A tyrosine on the last helix of profilin-4 (isoform X2, from Clupeocephala) offered its ring to several side chains of a 77-residue minibinder. The binder laid a strand along the edge of the target's sheet and set two helices against the neighbouring surface. All structures and binding effects here were predicted rather than measured, and may be mistaken.

Target sequence: MDSCPLITDTLTTGKLKAQITHQEAQMFIDAFKYLTIIREQGIFFDEKAFTCVRADRNSIYCKCGDNGLILVKTALFVIVATYNENMYPSVCVEASEKLAEYLREKGK

Starting binder: EFMMALIDKETGNITEFRGNFSPEEESEEELVEKLKDAIKEAFKKFKEIIGISDEEIEELAEEVIEEYIKTHKLPPQ

Predicted starting complex, target first:
Amino acid sequence: MDSCPLITDTLTTGKLKAQITHQEAQMFIDAFKYLTIIREQGIFFDEKAFTCVRADRNSIYCKCGDNGLILVKTALFVIVATYNENMYPSVCVEASEKLAEYLREKGK
Amino acid sequence: EFMMALIDKETGNITEFRGNFSPEEESEEELVEKLKDAIKEAFKKFKEIIGISDEEIEELAEEVIEEYIKTHKLPPQ
């Protein structure tokens, strides 16, 4: 751990769990417009620097240690999912992609 | 912690579901049911926004679990 004092400083935010802000929602929408940047830089969210594992026009999968971030796009929506070591990655991926398939079949 | 959110690209509206898992010495069958229930609860949060019915939620959740079981055993060690 190369930043022990900095870690204690970052715990002062008063937020115990991430709440998605409008700025973060726009960041997720914009991520699909800048895939090359996302593949190189990843996504900062929930006080974590997620590294992009794969990204295409419809799906972006990122990881930070045992935590994951999944973005799936449809015509009208972006589905965002996160998981940690207690929720299995493939279940979260499958749930997100199945919901997206449902939406696409309805034209949404 | 598990989180799933639906962002409407036109309006920017956000609908968010959060759940916690504490898999305490549960059987494989109990864990599968908890995972399915969590998925269903997330989709229920989106129900009025996307017009998904309770029957469709059940079907999608079952498909998620079936696909997971078919391609993997439950959790890796």

Each trial mutated the template, meaning the best design so far, and was compared with it. Mutated residues always belong to the binder, and the partners they touch belong to the target.

The first trial changed Pro23 to Ser and Ile50 to Leu. Pro23, in a loop, had rested on target Asn86, while Ile50, in the first helix, had touched Phe77 and Leu103 and hydrogen-bonded through its backbone to Lys108. Set against the template, the variant was predicted to bind less well. Ser23 found no lasting partner, and Leu50 kept Leu103 and reached Leu99 but gave up Phe77 and Lys108. Other contacts along the helix also vanished, so either mutation may have unsettled it.

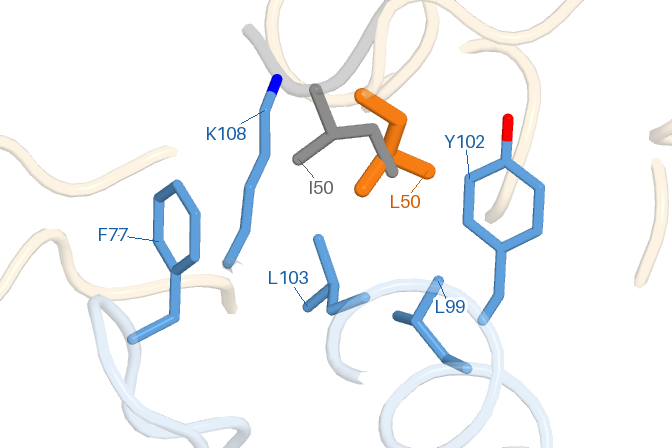
Ile50 to Leu near target Phe77, Leu99, Leu103 and Lys108, with the old side chain gray, the new one orange and target residues blue. Throughout, dashed lines are the polar contacts of just the one model drawn; the text goes by what most predictions agree on, which may be fewer bonds.

Next, Leu31 went to Trp and Tyr68 to Met. Leu31, in the first helix, had touched target Tyr88, and Tyr68, in the second, had lain on Ser90 and Val91. Per the model, the pair probably did not alter affinity. Trp31 made no persistent contact, while Met68 kept both partners, suggesting that this patch did not require a ring.

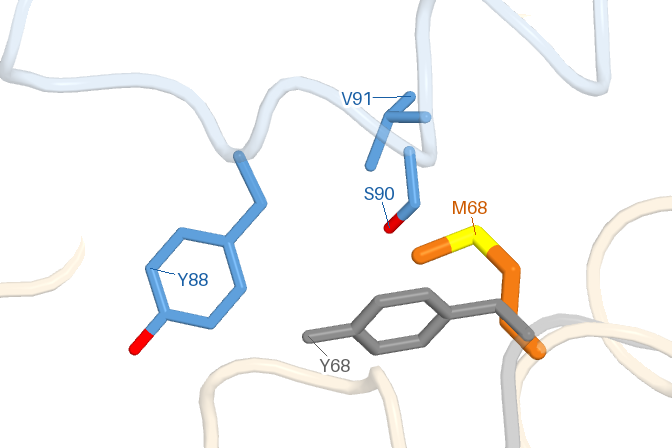
Tyr68 to Met beside target Tyr88, Ser90 and Val91.

The third trial changed Leu35 to Tyr, where the first helix met target Met87 and Tyr88. This probably left the binder holding the target more tightly, in the prediction. Tyr35 lay against Met87 and Val91 and hydrogen-bonded to the backbone of Tyr88. A ring with a polar tip plausibly suited this mix of greasy side chains and exposed backbone, at least in this template. Tyr35 was carried forward.

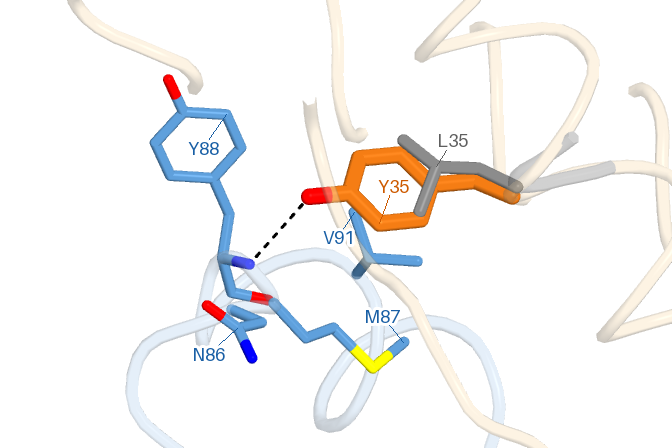
Leu35 to Tyr among target Met87, Tyr88 and Val91.

Phe43 to Thr then came with Ile52 to Val. Phe43, in the first helix, had leaned on target Leu99, and Ile52, in the loop after it, on Tyr102. What the pair did to predicted binding was weaken it. Val52 still reached Tyr102, but Thr43 had no stable partner. Losing the large ring was the likelier cause, though neither mutation was tested alone.

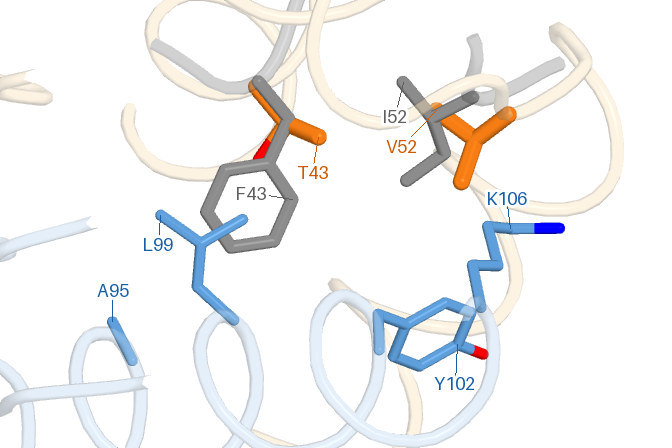
Phe43 to Thr and Ile52 to Val near target Ala95, Leu99 and Tyr102.

The fifth trial changed Phe46 to Asn, one helical turn further on, where the ring had also covered target Leu99. It seemed that this left computed affinity far lower. Asn46 held no contact with the target. A short polar amide is a poor substitute for a ring against leucine, and the lost hydrophobic burial probably explained the drop.

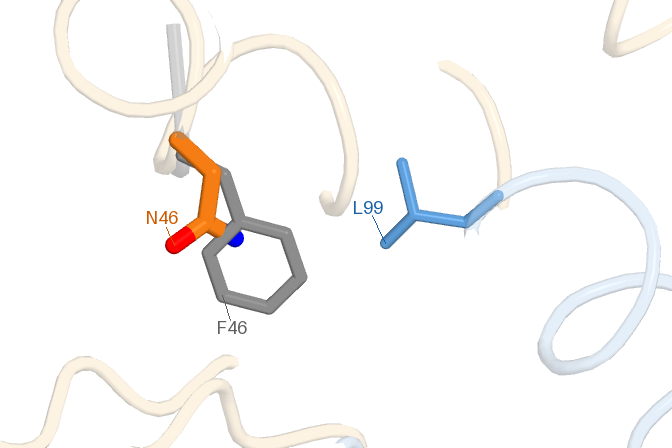
Phe46 to Asn opposite target Leu99.

Ala38 to Ile and Phe43 to Tyr followed, both in the first helix. Ala38 had made no regular contact, and Phe43 had touched target Leu99. Compared with the template, the variant's predicted binding was superior. Ile38 only grazed Met87, while Tyr43 kept Leu99 and added a hydrogen bond to the backbone of Ala95. That bond was a plausible source of the gain, but the credit could not be divided. Both mutations joined Tyr35 in the template.

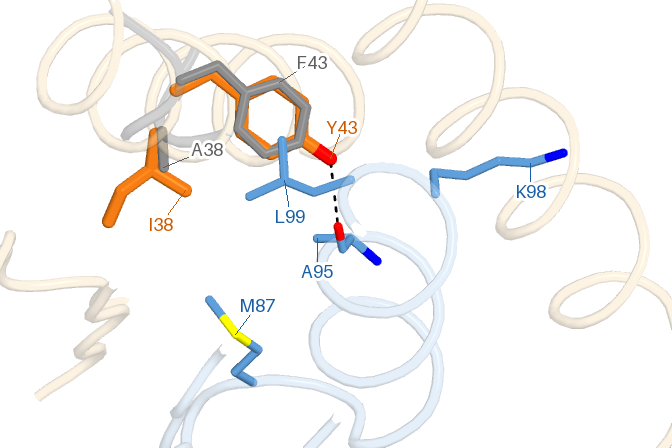
Ala38 to Ile and Phe43 to Tyr near target Met87, Ala95 and Leu99.

The seventh trial combined Met3 to Arg with Tyr68 to Phe. Met3, on the binder's first strand, had touched target Ile20, Phe45 and Thr82, and Tyr68 now sat on Tyr88 and Val91. According to the model, affinity probably stayed the same. Arg3 kept Phe45 and the backbone pairing with Thr82, and traded its other packing for a salt bridge to Asp46, perhaps an even exchange. Phe68 kept the tyrosine's partners.

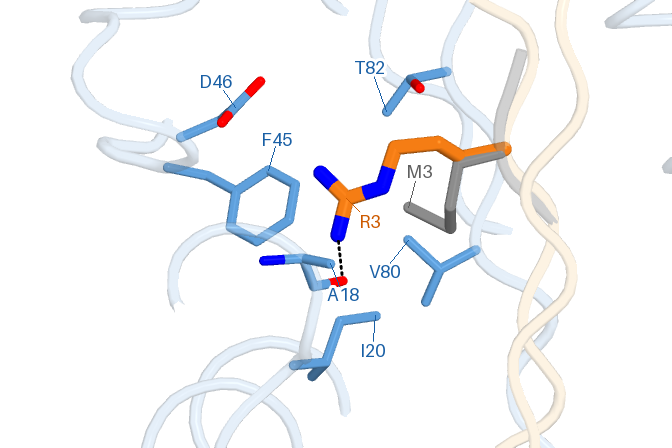
Met3 to Arg near target Ile20, Phe45, Asp46 and Thr82.

The eighth trial returned Tyr35 to Leu, removing the side chain that touched target Met87 and Val91 and bonded to the Tyr88 backbone. Predicted binding was probably just as tight. Leu35 nestled against all three, and binder Glu1 gained backbone hydrogen bonds with target Asn84. With Ile38 and Tyr43 present, the tyrosine's earlier advantage was no longer evident, a reminder that a mutation's value can depend on its background. The template kept Tyr35.

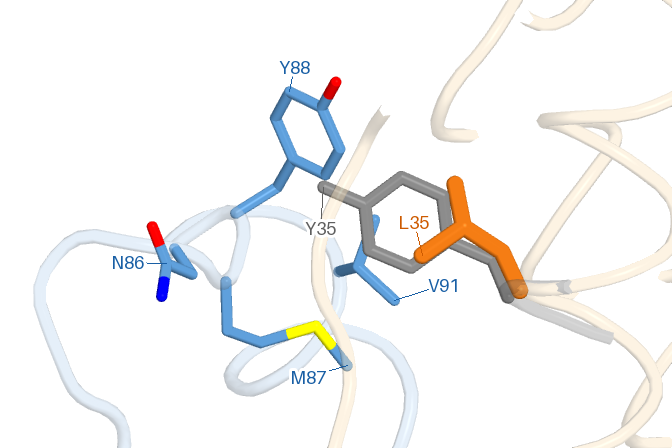
Tyr35 to Leu among target Met87, Tyr88 and Val91.

Two loop mutations came next, Phe21 to Leu and Ile52 to Gln. Phe21 had lain on target Asn86 and Met87, and Ile52 on Tyr102. Their computed effect was to weaken binding. Both new residues kept those partners and even added hydrogen bonds, Leu21 through its backbone to Asn86 and Gln52 to Tyr102. However, binder Ile50 slipped off target Phe77 and Leu103, and binder Pro23 off Asn86. The new bonds may not have repaid that disturbed packing.

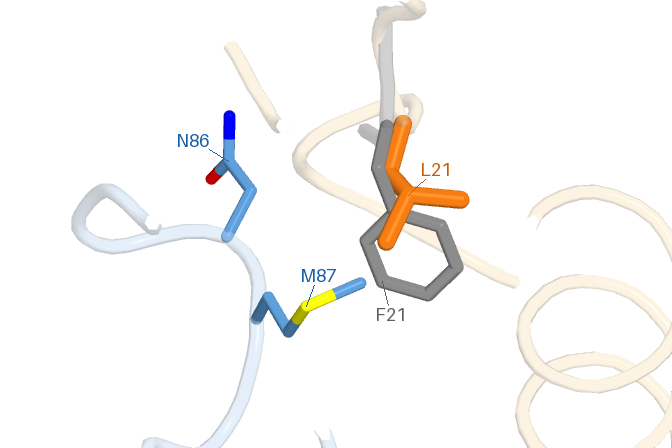
Phe21 to Leu beside target Asn86 and Met87.

The tenth trial paired Met3 to Arg with Ile14 to Val. Met3 had touched target Ile20, Phe45 and Thr82, and Ile14, on the second strand, had met Ile20, His22 and Ala25. Modelled affinity appeared to remain where it was. Arg3 again bridged to Asp46, and the shorter Val14 retained only Ile20, so the contacts with His22 and Ala25 seemed dispensable here.

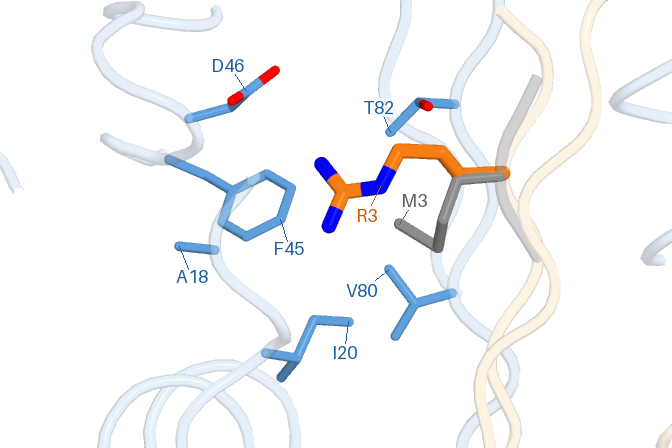
Met3 to Arg with target Ile20, Phe45 and Asp46 nearby.

Ile52 to Met then altered the loop residue that rested on target Tyr102. In predicted binding, variant and template were indistinguishable. Met52 stayed on the ring, and binder Ile50 now reached it too. A flexible nonpolar chain apparently served as well as a branched one.

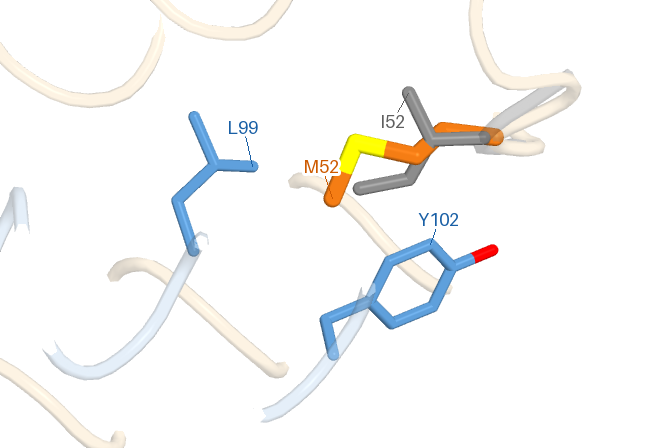
Ile52 to Met near target Leu99 and Tyr102.

The twelfth trial changed Phe21 to Val and Leu60 to Ile. Phe21 had covered target Asn86 and Met87, and Leu60, in the second helix, had touched Tyr102. By the model's estimate, affinity was probably unchanged. Val21 merely brushed its partners, while Ile60 kept Tyr102 and added Lys98. Swapping leucine for its isomer presumably preserved the nonpolar cover on the ring.

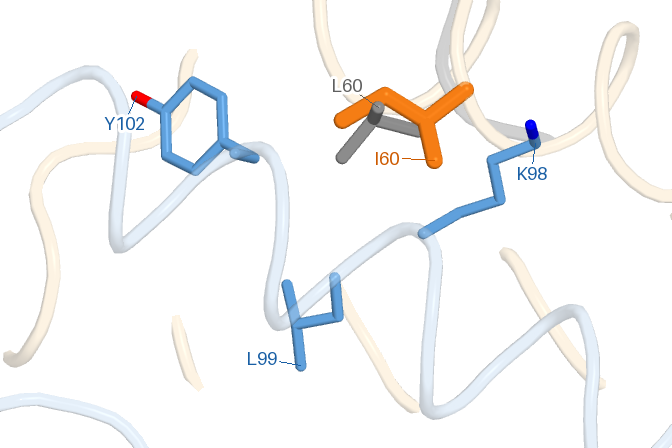
Leu60 to Ile near target Lys98 and Tyr102.

Met3 to Arg was next joined by Ile39 to Val. Met3 had sat against target Ile20, Phe45 and Thr82, and Ile39, in the first helix, against Val91 and Ala95. The binder was expected to hold on about as tightly. Arg3 formed its bridge to Asp46, and Val39 kept only Ala95. Binder Tyr43 now packed against that alanine too, possibly making up for the lost methyl group.

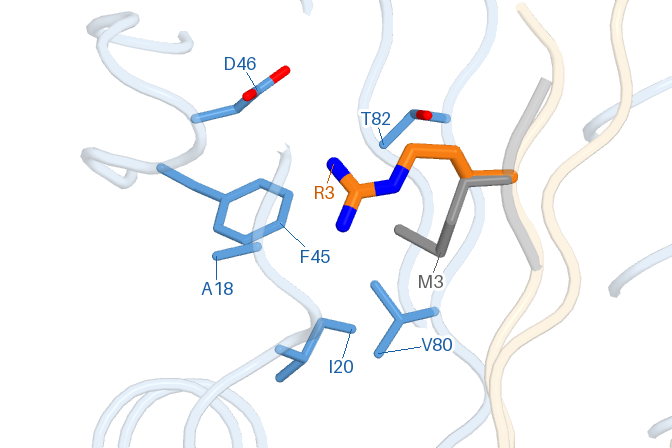
Met3 to Arg facing target Phe45, Asp46 and Thr82.

The fourteenth trial combined Met3 to Arg, at the strand position touching target Ile20, Phe45 and Thr82, with Tyr35 to Leu, beside Met87, Tyr88 and Val91. What these did to predicted binding was leave it as it was. Arg3 left Phe45 but bonded to Asp46 and the Ala18 backbone, and Leu35 packed as it had before. Each site seemed able to exchange polar and nonpolar contacts at little cost.

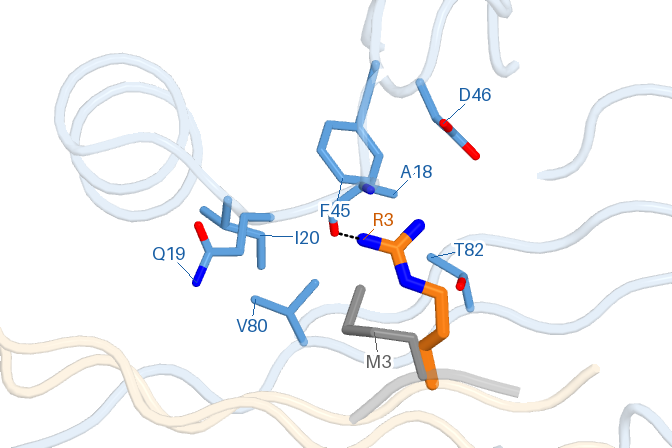
Met3 to Arg near target Ala18, Phe45 and Asp46.

Tyr68 to Phe was then tried alone, at the ring lying on target Tyr88 and Val91. This appeared to leave computed affinity level. Phe68 kept both contacts, implying that the hydroxyl contributed little.

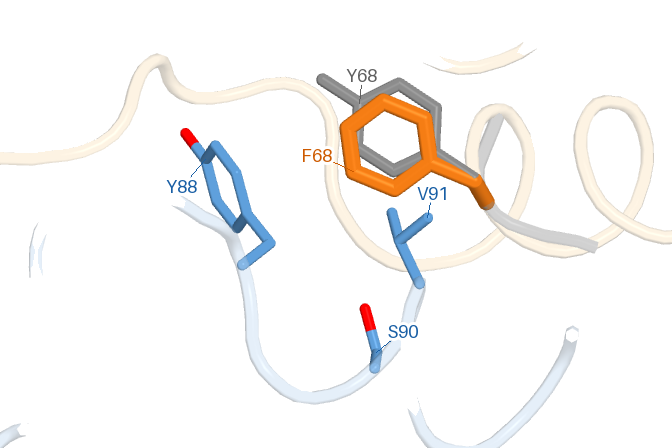
Tyr68 to Phe against target Tyr88 and Val91.

Phe21 to Val, by itself, replaced the loop ring over target Asn86 and Met87. Measured against the template only by prediction, its binding was comparable. Val21 hardly reached either residue, and binder Pro23 lost Asn86, so this loop seemed to supply little of the grip. That cast suspicion on Gln52 in the ninth trial, although Leu21 was never tested alone.

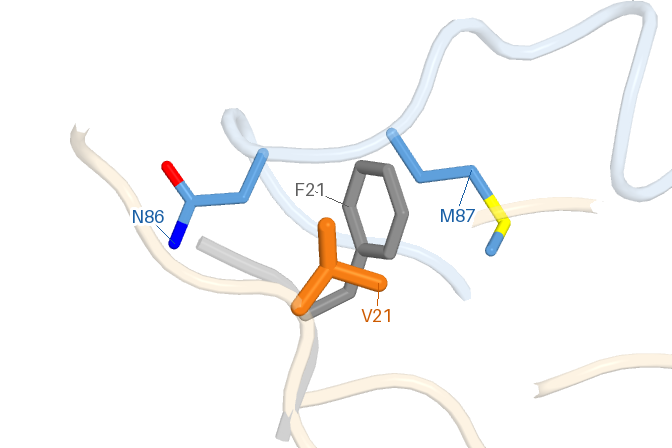
Phe21 to Val beside target Asn86 and Met87.

Met3 to Arg was also made on its own, where methionine had touched target Ile20, Phe45 and Thr82. Per the model, it probably had no effect on affinity. Arg3 kept Phe45 and the backbone pairing with Thr82, and bonded to Asp46 and the Ala18 backbone. Charged groups must shed water to pair up, and that cost, with the lost packing, may have cancelled the benefit.

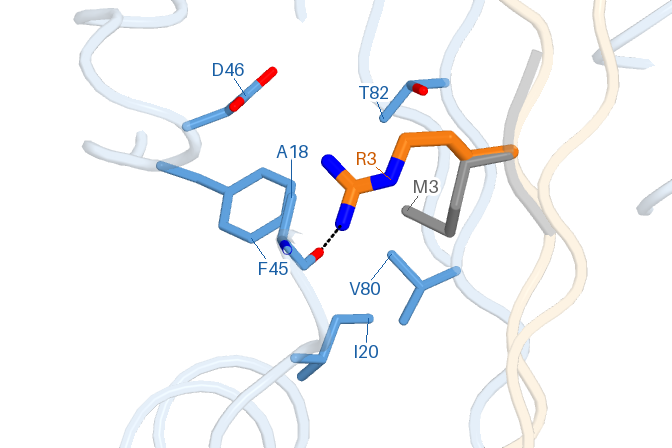
Met3 to Arg among target Ala18, Phe45, Asp46 and Thr82.

The best design overall was the template from the sixth trial, carrying Leu35 to Tyr, Ala38 to Ile and Phe43 to Tyr. It was predicted to bind better than the starting design, with a confidently modelled interface.

Final binder: EFMMALIDKETGNITEFRGNFSPEEESEEELVEKYKDIIKEAYKKFKEIIGISDEEIEELAEEVIEEYIKTHKLPPQ

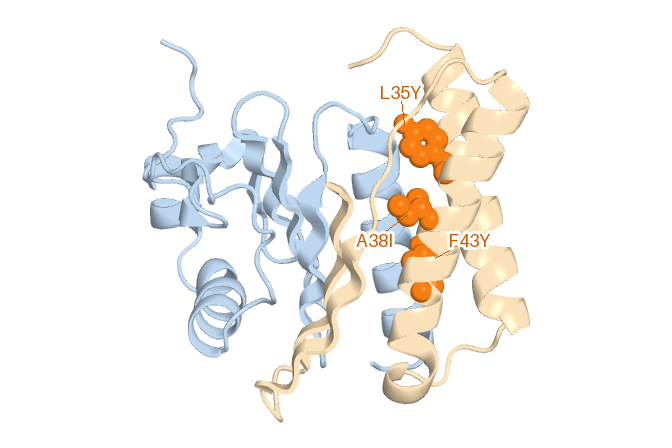
The whole final complex, with the target pale blue, the binder pale orange and the side chains that differ from the start as orange spheres.

The predictions favored large hydrophobic side chains over target Leu99: above all Phe at binder position 46, with Tyr at 43 also bonding to the target's Ala95 backbone. They favored keeping binder Ile50 on target Phe77 and Leu103, and nonpolar residues at binder positions 52 and 60 around target Tyr102. Near target Met87, Tyr88 and Val91, binder position 35 accepted Tyr or, alongside Ile38 and Tyr43, Leu. The backbone pairing of the binder's first strand with target Val78, Val80 and Thr82 persisted throughout, though its importance was never tested, while binder positions 3, 14, 21, 39 and 68 allowed some latitude. The predictions argued against small polar residues facing target Leu99, and against counting on a new hydrogen bond or salt bridge when it came at the expense of hydrophobic packing.